Scientist: What surface of the target does this binder cover?

Colleague: An exposed strand edge and the neighbouring helices of phosphopantetheine adenylyltransferase from Bacillota. The structures and binding effects are all computed from modelled interfaces, not measured.

Scientist: The target sequence is: MKVMYPGSFDPITTGHIDLIERCAKMFDHVVVAIMVNEKKSGTFTMSERLEMAHECLSHLSNVEVVIGEGLTIDFAEKQACPILIRGIRAVMDYENELQLATSNRVLNETIETLFLVASPKYSYISSSVAREIARYGGDLKGFVPQSVATRLYQKYDIVV

The starting minibinder, 84 residues long, is: RVFDPGAFKSIIEYDESGSGYIMLDLSGFDNDSDDEEVRRQLKKDARELAKELKKYLKENPDLTKTFRELIETIIKFIKDFINQ

Backbone model:
Amino acid sequence: MKVMYPGSFDPITTGHIDLIERCAKMFDHVVVAIMVNEKKSGTFTMSERLEMAHECLSHLSNVEVVIGEGLTIDFAEKQACPILIRGIRAVMDYENELQLATSNRVLNETIETLFLVASPKYSYISSSVAREIARYGGDLKGFVPQSVATRLYQKYDIVV
Amino acid sequence: RVFDPGAFKSIIEYDESGSGYIMLDLSGFDNDSDDEEVRRQLKKDARELAKELKKYLKENPDLTKTFRELIETIIKFIKDFINQ
């Protein structure tokens, strides 16, 4: 069974890596899709995000990282991924995420959604928190891998 | 439908149109306790979740192929946890 894990990955975090590693154990193939958001410029270019994700996930033989465009569910179908993975940080977030998944279902009924609730130790980790810590020269240990931390510090001209 | 045996939780939403969603809470599977009684109870609760999901499959023969295969994959994941 082939699954897609979509996101901005700007940058990839330890929370993302944990969920992707679990998907790699559960499913035969995992497509990590870095989705273009035309309405927002990110911190990292799509090429930089792809590079960082490859570096973090290279230990997983059944994981591939791609850049995706357009509607997420259309891209999932194009990638032959009948399962869409949504990571959520707490069970309480499920109700809000269900509303979004119901809207996506109307657009493409062939895609099923699995919500994975992260363990509590990752519930406080996000790309935006990692970026904010880096911008003020804070310690990124536990939020992102060292290779990502280095790129974050360089992006904000932080000497560490 | 909510399945909530002990430290494990899953939610399955499935309607008459054959469409649905699954939530799986991974926190129970992160057990690193060194207490054998805690580990035994976690495995017992995981067996109950697997049993309830298998029953759900039997009770719902009209699931889409993809949705059925997804639930079966989750059951296998739980069994692998139990057997480690």

How do they meet?

Colleague: The binder's third strand pairs with the target's backbone at Thr113, Phe115 and Val117. Its first helix reaches target Arg22 and Ser119, and its third helix lies over target Met26, Phe27 and Ile83.

Scientist: The first round changes the binder by S19L/D30Y/I74F. Verdict?

Colleague: Predicted to be strongly detrimental, with no reliable bound arrangement. Binder Asp30 originally forms a salt bridge with target Arg22 and a hydrogen bond with target Ser119. Tyrosine cannot supply that charge, though the larger side chains at 19 and 74 may also contribute. The start remains the working design.

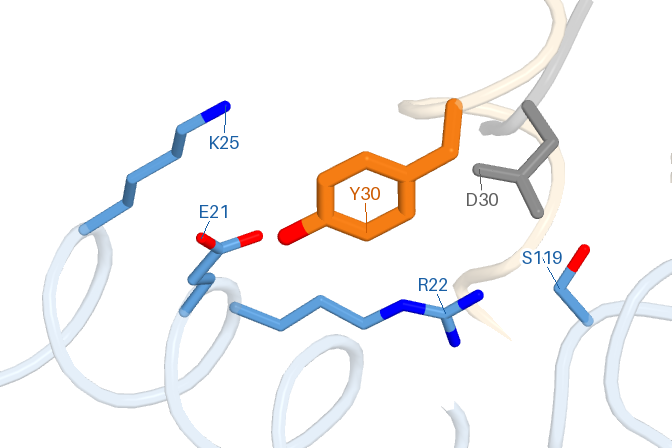
D30Y near target Glu21, Arg22, Lys25 and Ser119, with the old side chain gray, the new one orange and target residues blue. Dashes in these pictures mark polar contacts in a single prediction; the text goes by what most predictions agree on, which may be fewer bonds.

Scientist: How does binding shift, if at all, with I22T/S27W/D30E?

Colleague: Sharply downward in the prediction, leaving no trustworthy complex. Threonine puts a polar group where binder Ile22 rests against target Leu114, tryptophan adds bulk near target Pro120, and glutamate lengthens the partner of target Arg22. Any of these could be responsible.

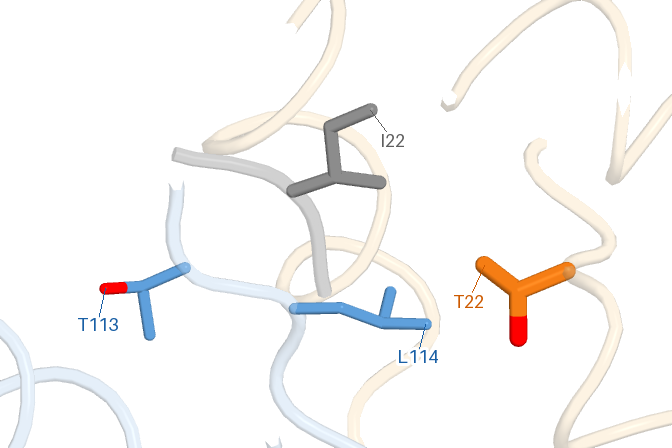
I22T beside target Thr113 and Leu114, with the variant laid onto the earlier pose.

Scientist: What is the expected effect of Y21F?

Colleague: Essentially none is expected, so it isn't kept. Binder Tyr21 hydrogen-bonds to target Thr102 and nestles among target Leu98, Ala101 and Phe115. Phenylalanine gives up the hydrogen bonding but retains the packing and adds target Arg105 and Thr113, suggesting the hydroxyl is dispensable.

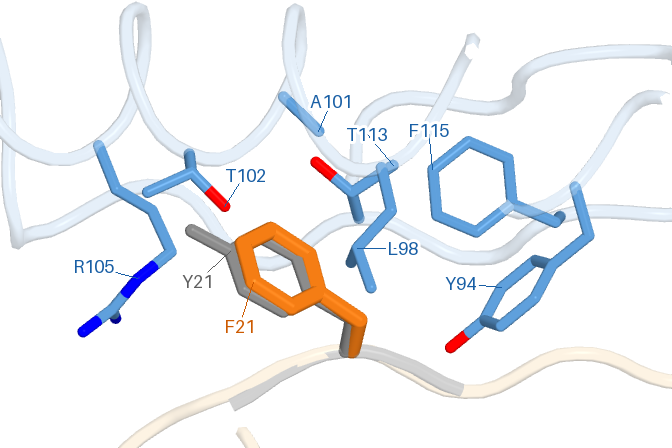
Y21F among target Leu98, Ala101, Thr102, Arg105 and Phe115.

Scientist: Verdict on I22V?

Colleague: Neutral, as modelled, and not adopted. The smaller valine still touches target Leu114 and keeps the backbone bonds to target Thr113 and Phe115, plausibly because both side chains are hydrophobic and suit a strand. Binder Ser19 gains a hydrogen bond to target Glu112 without evident benefit.

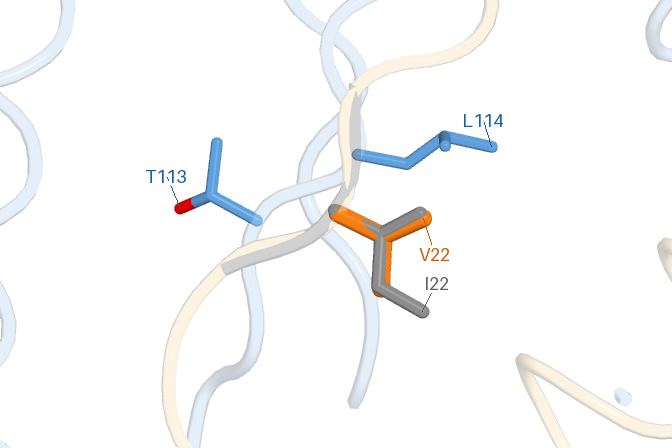
I22V next to target Thr113 and Leu114.

Scientist: Does binding shift with I11R?

Colleague: It isn't predicted to shift appreciably. Binder Ile11, on the second strand, only grazes target Tyr94, whereas arginine lies against it and forms a salt bridge with target Glu95. The cost of taking those charges out of water may offset the gain. Isoleucine stays.

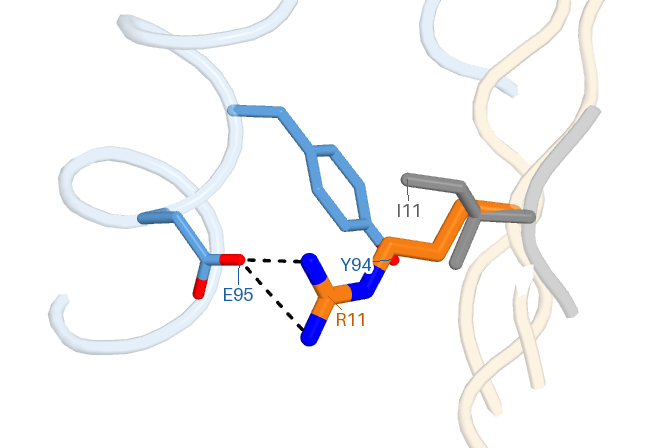
I11R with target Tyr94 and Glu95.

Scientist: What should I expect from F29Q?

Colleague: About the same predicted binding. In the binder's first helix, phenylalanine and glutamine alike just brush target Arg22, so there is probably little to lose or gain. The working design is still the start.

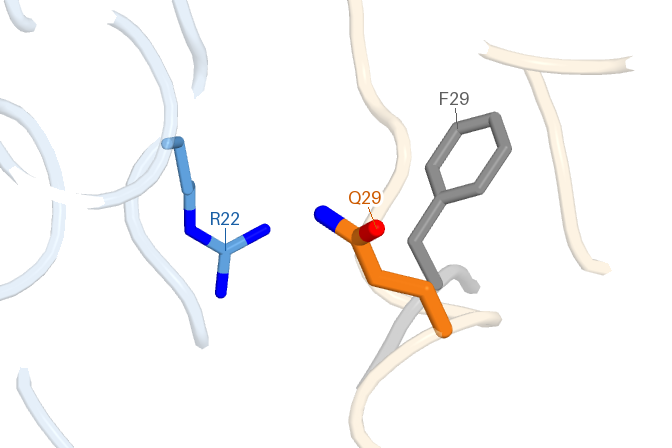
F29Q near target Arg22.

Scientist: Your verdict on K9I?

Colleague: Predicted neutral, and not kept. Binder Lys9, on the second strand, has marginal contact with target Val91, and isoleucine has no lasting partner. Binder Tyr14 and Leu24 pick up contacts with target Arg105 and Met26 respectively, to little apparent effect.

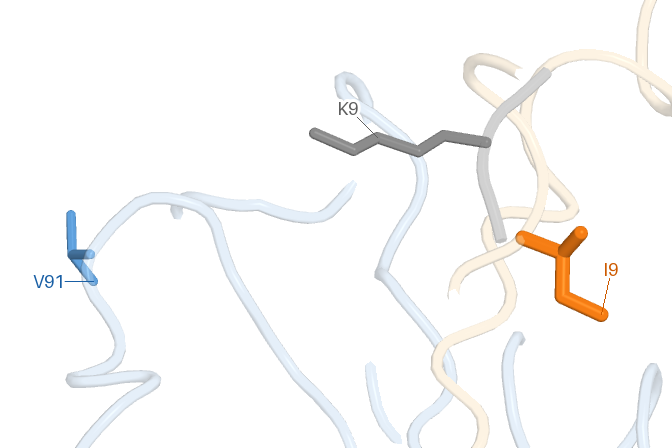
K9I near target Val91.

Scientist: Which way, if any, does binding move with Y21F/I22V/F67L?

Colleague: Upward in the prediction, and this becomes the working design. Binder Phe21 and Val22 make the contacts they make as single changes, and binder Ser19 again bonds to target Glu112. Leu67, in the binder's third helix, leans on that glutamate as phenylalanine does. The first two changes are neutral separately, but F67L is never tested alone, so the gain could come from it or from the combination.

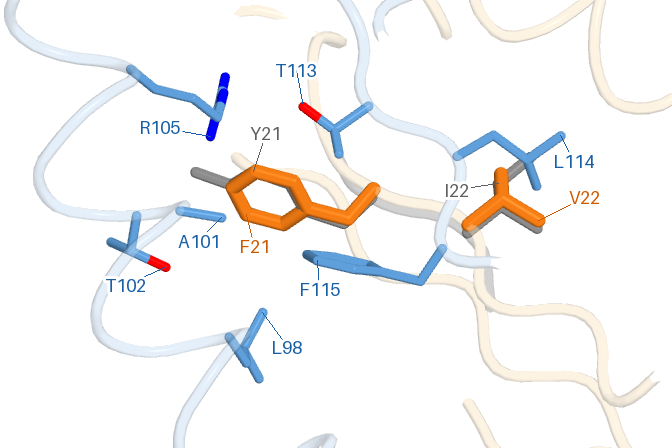
Y21F and I22V with target Leu98, Thr102, Arg105, Thr113, Leu114 and Phe115.

Scientist: On that new background, what is the expected effect of S19E/F21Y/V22K?

Colleague: It is expected to diminish binding greatly, and no dependable pose emerges. Tyrosine at 21 is tolerated in the start, which points toward the other changes. Lysine brings a charge to the hydrophobic contact with target Leu114. Glutamate replaces binder Ser19, which hydrogen-bonds to target Arg105 and Glu112, and could repel the latter.

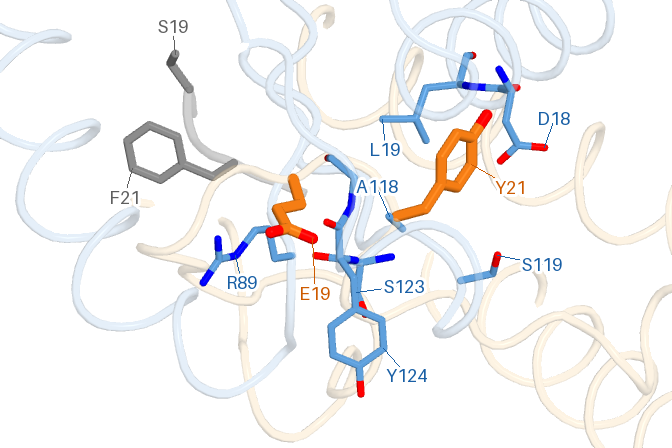
F21Y and S19E, with the variant laid onto the earlier pose and target residues including Asp18, Leu19, Arg89 and Tyr124 drawn.

Scientist: Verdict on E13L/F21E/L24T?

Colleague: Heavily detrimental, by prediction. Binder Glu21 retains only target Leu98 and Phe115 from the ring's broad set of partners. Binder Thr24 keeps its backbone bonds but loses leucine's packing against target Leu116, while binder Leu13 loses glutamate's faint touch on target Tyr94 and Leu98. Polar groups at the hydrophobic positions 21 and 24 are a likely cause, though neither is isolated.

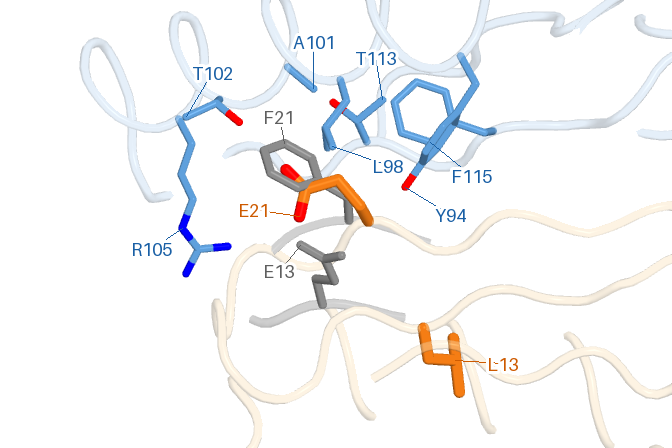
F21E and E13L with target Tyr94, Leu98, Thr102 and Phe115.

Scientist: How does binding respond to L26Y?

Colleague: It is predicted to shift downward. Binder Leu26, where the first helix begins, contacts target Arg22 and Leu116 and bonds to the backbone of target Val117. Tyrosine keeps only the arginine contact, and binder Thr73 loses target Met26. The ring may be too large to let the end of the pairing close.

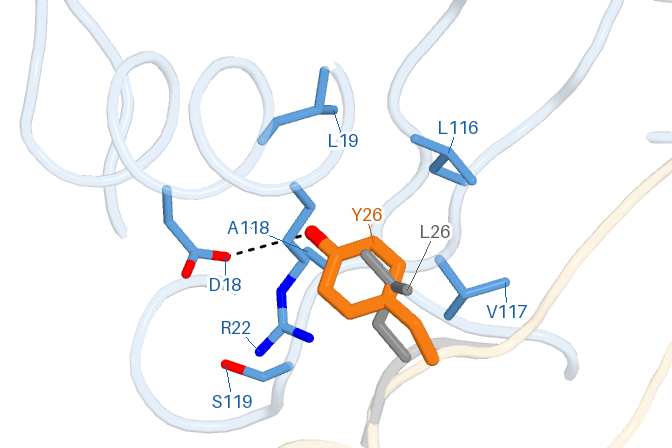
L26Y among target Leu19, Arg22, Leu116 and Val117.

Scientist: In short, what is expected of I11T/S27A/F77W?

Colleague: No real effect on predicted binding, so the working design stands. Binder Thr11 still meets target Tyr94, and binder Trp77 still meets target Met26. Binder Ala27 sits more loosely against target Ser119 and Pro120 than serine does. The changes could each be harmless or could cancel out.

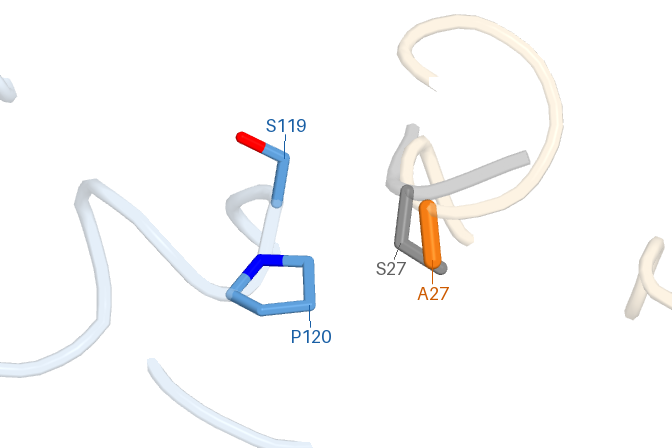
S27A beside target Ser119 and Pro120.

Scientist: And the verdict on K9L?

Colleague: Strongly detrimental in the prediction. The light touch on target Val91 disappears. Binder Ile11, Asp15 and Ser19 lose their respective links to target Tyr94, Arg105 and Glu112, although other binder residues gain packing against target Tyr94 and Met26. K9I is neutral on the starting design and also removes the charge, so the contacts at position 9 don't explain this result.

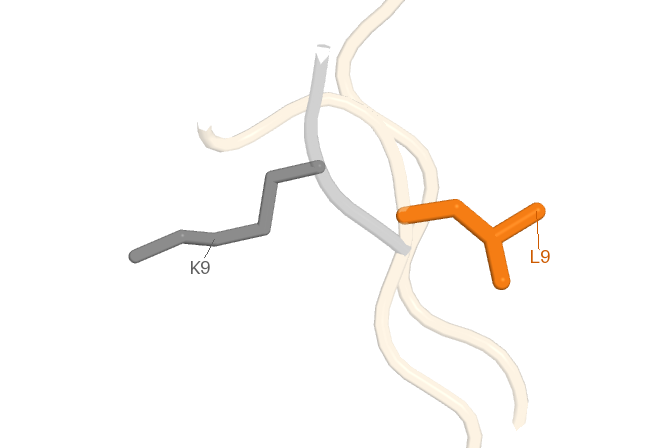
K9L, with the old binder laid onto the new pose and no target residue close enough to draw.

Scientist: Is there any shift with L24R/D25V/T73V?

Colleague: A steep downward one is predicted, and the binder moves. Its Val25 takes over Leu24's backbone bonds to target Phe115 and Val117 and its packing against target Leu116, leaving binder Arg24 against Val117. The strand seems to slip, perhaps to avoid burying arginine. Binder Val73 keeps target Phe27 but trades target Met26 for Met1.

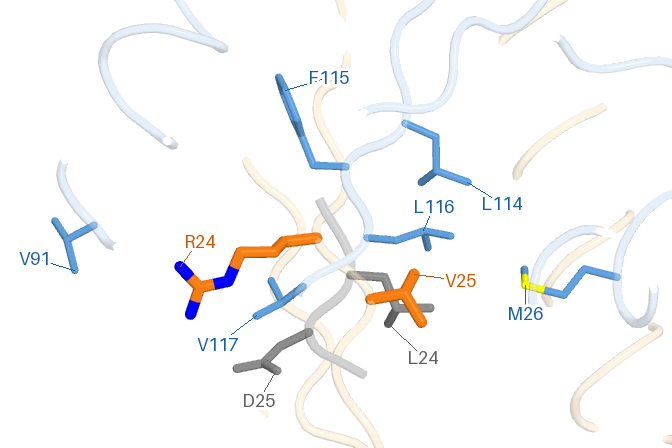
D25V and L24R with target Met26, Leu114, Phe115, Leu116 and Val117.

Scientist: What is the expected effect of S27A by itself?

Colleague: It is expected to enhance binding, and it joins the working design. Binder Ser27 contacts target Ser119 and Pro120, while alanine rests on the proline alone. A methyl group may suit that nonpolar ring, and alanine favors helices, though the contacts don't settle the reason. This suggests that I11T, F77W or both mask the benefit in the earlier round.

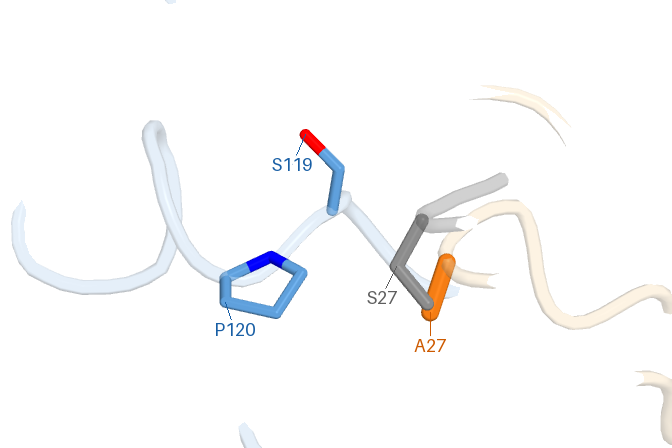
S27A with target Ser119 and Pro120.

Scientist: Verdict on L70W?

Colleague: Predicted to be severely detrimental, with no convincing placement of the binder. Leu70, on its third helix, fits among target Phe27, Ile83 and Leu114. Tryptophan is hydrophobic too, but probably too bulky for that space.

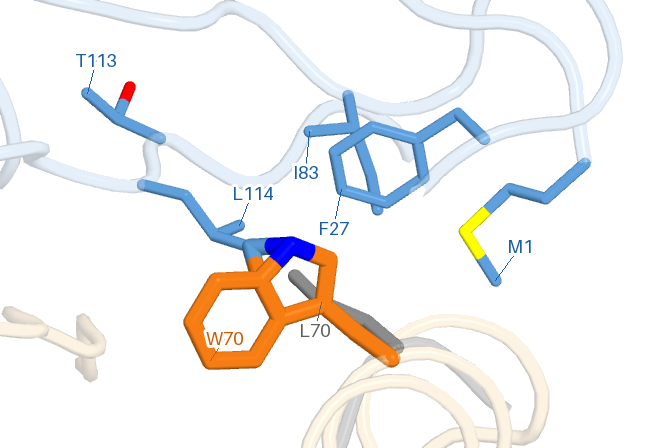
L70W among target Met1, Phe27, Ile83 and Leu114.

Scientist: How does binding shift, if at all, with F8P?

Colleague: Far downward, as computed. Neither residue in this binder loop has a persistent target contact. Yet binder Asp15 loses its salt bridge to target Arg105, binder Gly20 its bond to target Glu112, and binder Phe21 its contact with target Thr113. Proline restricts the backbone and may distort the strands that follow.

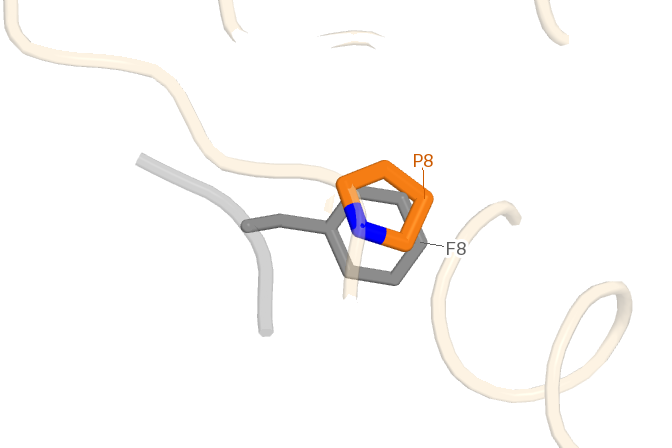
F8P, with no target residue close enough to draw.

Scientist: What effect is expected from R1G/P5Y/M23K?

Colleague: Much weaker binding is expected. Binder positions 1 and 5 have no stable target partner either way. Binder Lys23 keeps methionine's contacts with target Tyr94, Phe115 and Val117, but places a charge in that hydrophobic patch. Binder Ile11, Ala27 and Asp30 also lose packing. The charge is a plausible cause, though the other changes could disturb the fold.

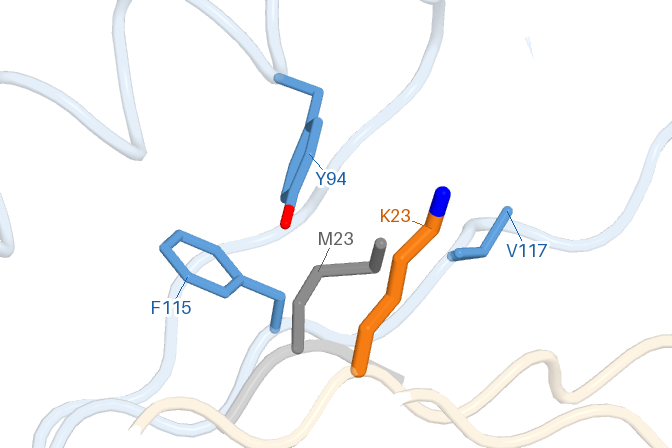
M23K against target Tyr94, Phe115 and Val117.

Scientist: Which design comes out best overall?

Colleague: The one carrying Y21F/I22V/S27A/F67L. It is predicted to bind far better than the start, with a confidently modelled interface. Its sequence is: RVFDPGAFKSIIEYDESGSGFVMLDLAGFDNDSDDEEVRRQLKKDARELAKELKKYLKENPDLTKTLRELIETIIKFIKDFINQ

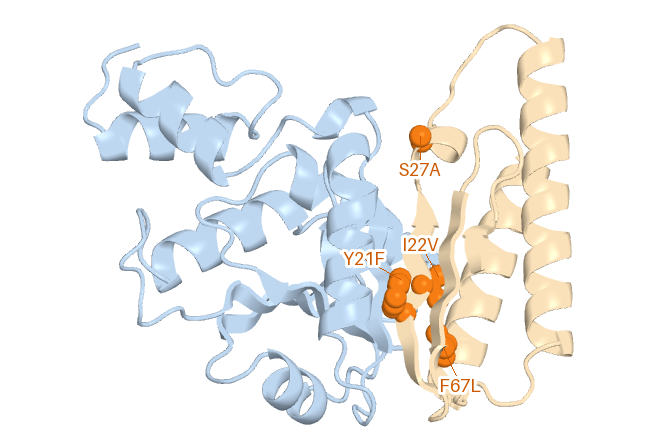
The whole final complex, with the target pale blue, the binder pale orange and side chains that differ from the start as orange spheres.

Scientist: So what does this target want from a binder?

Colleague: The predictions favor a strand paired with target Thr113, Phe115 and Val117 and lined with hydrophobic side chains. On the binder, that means an aromatic ring at 21, valine or isoleucine at 22, methionine at 23, and leucines at 24 and 26 against target Leu116. Beside the strand, they favor binder Ala27 against target Pro120 and binder Leu70 among target Phe27, Ile83 and Leu114. Binder Leu67 is supported only in combination.

Around that core, the best design has polar links from binder Asp30 to target Arg22, binder Asp15 to target Arg105, and binder Ser19 and Thr64 to target Glu112.

Scientist: And what should a design avoid?

Colleague: The predictions disfavor large rings at binder positions 26 and 70. They also disfavor charged or small polar side chains from 21 to 24, although that evidence comes from combined changes. Proline at 8 and leucine at 9 fare badly too, so a position with little target contact is not automatically free to change.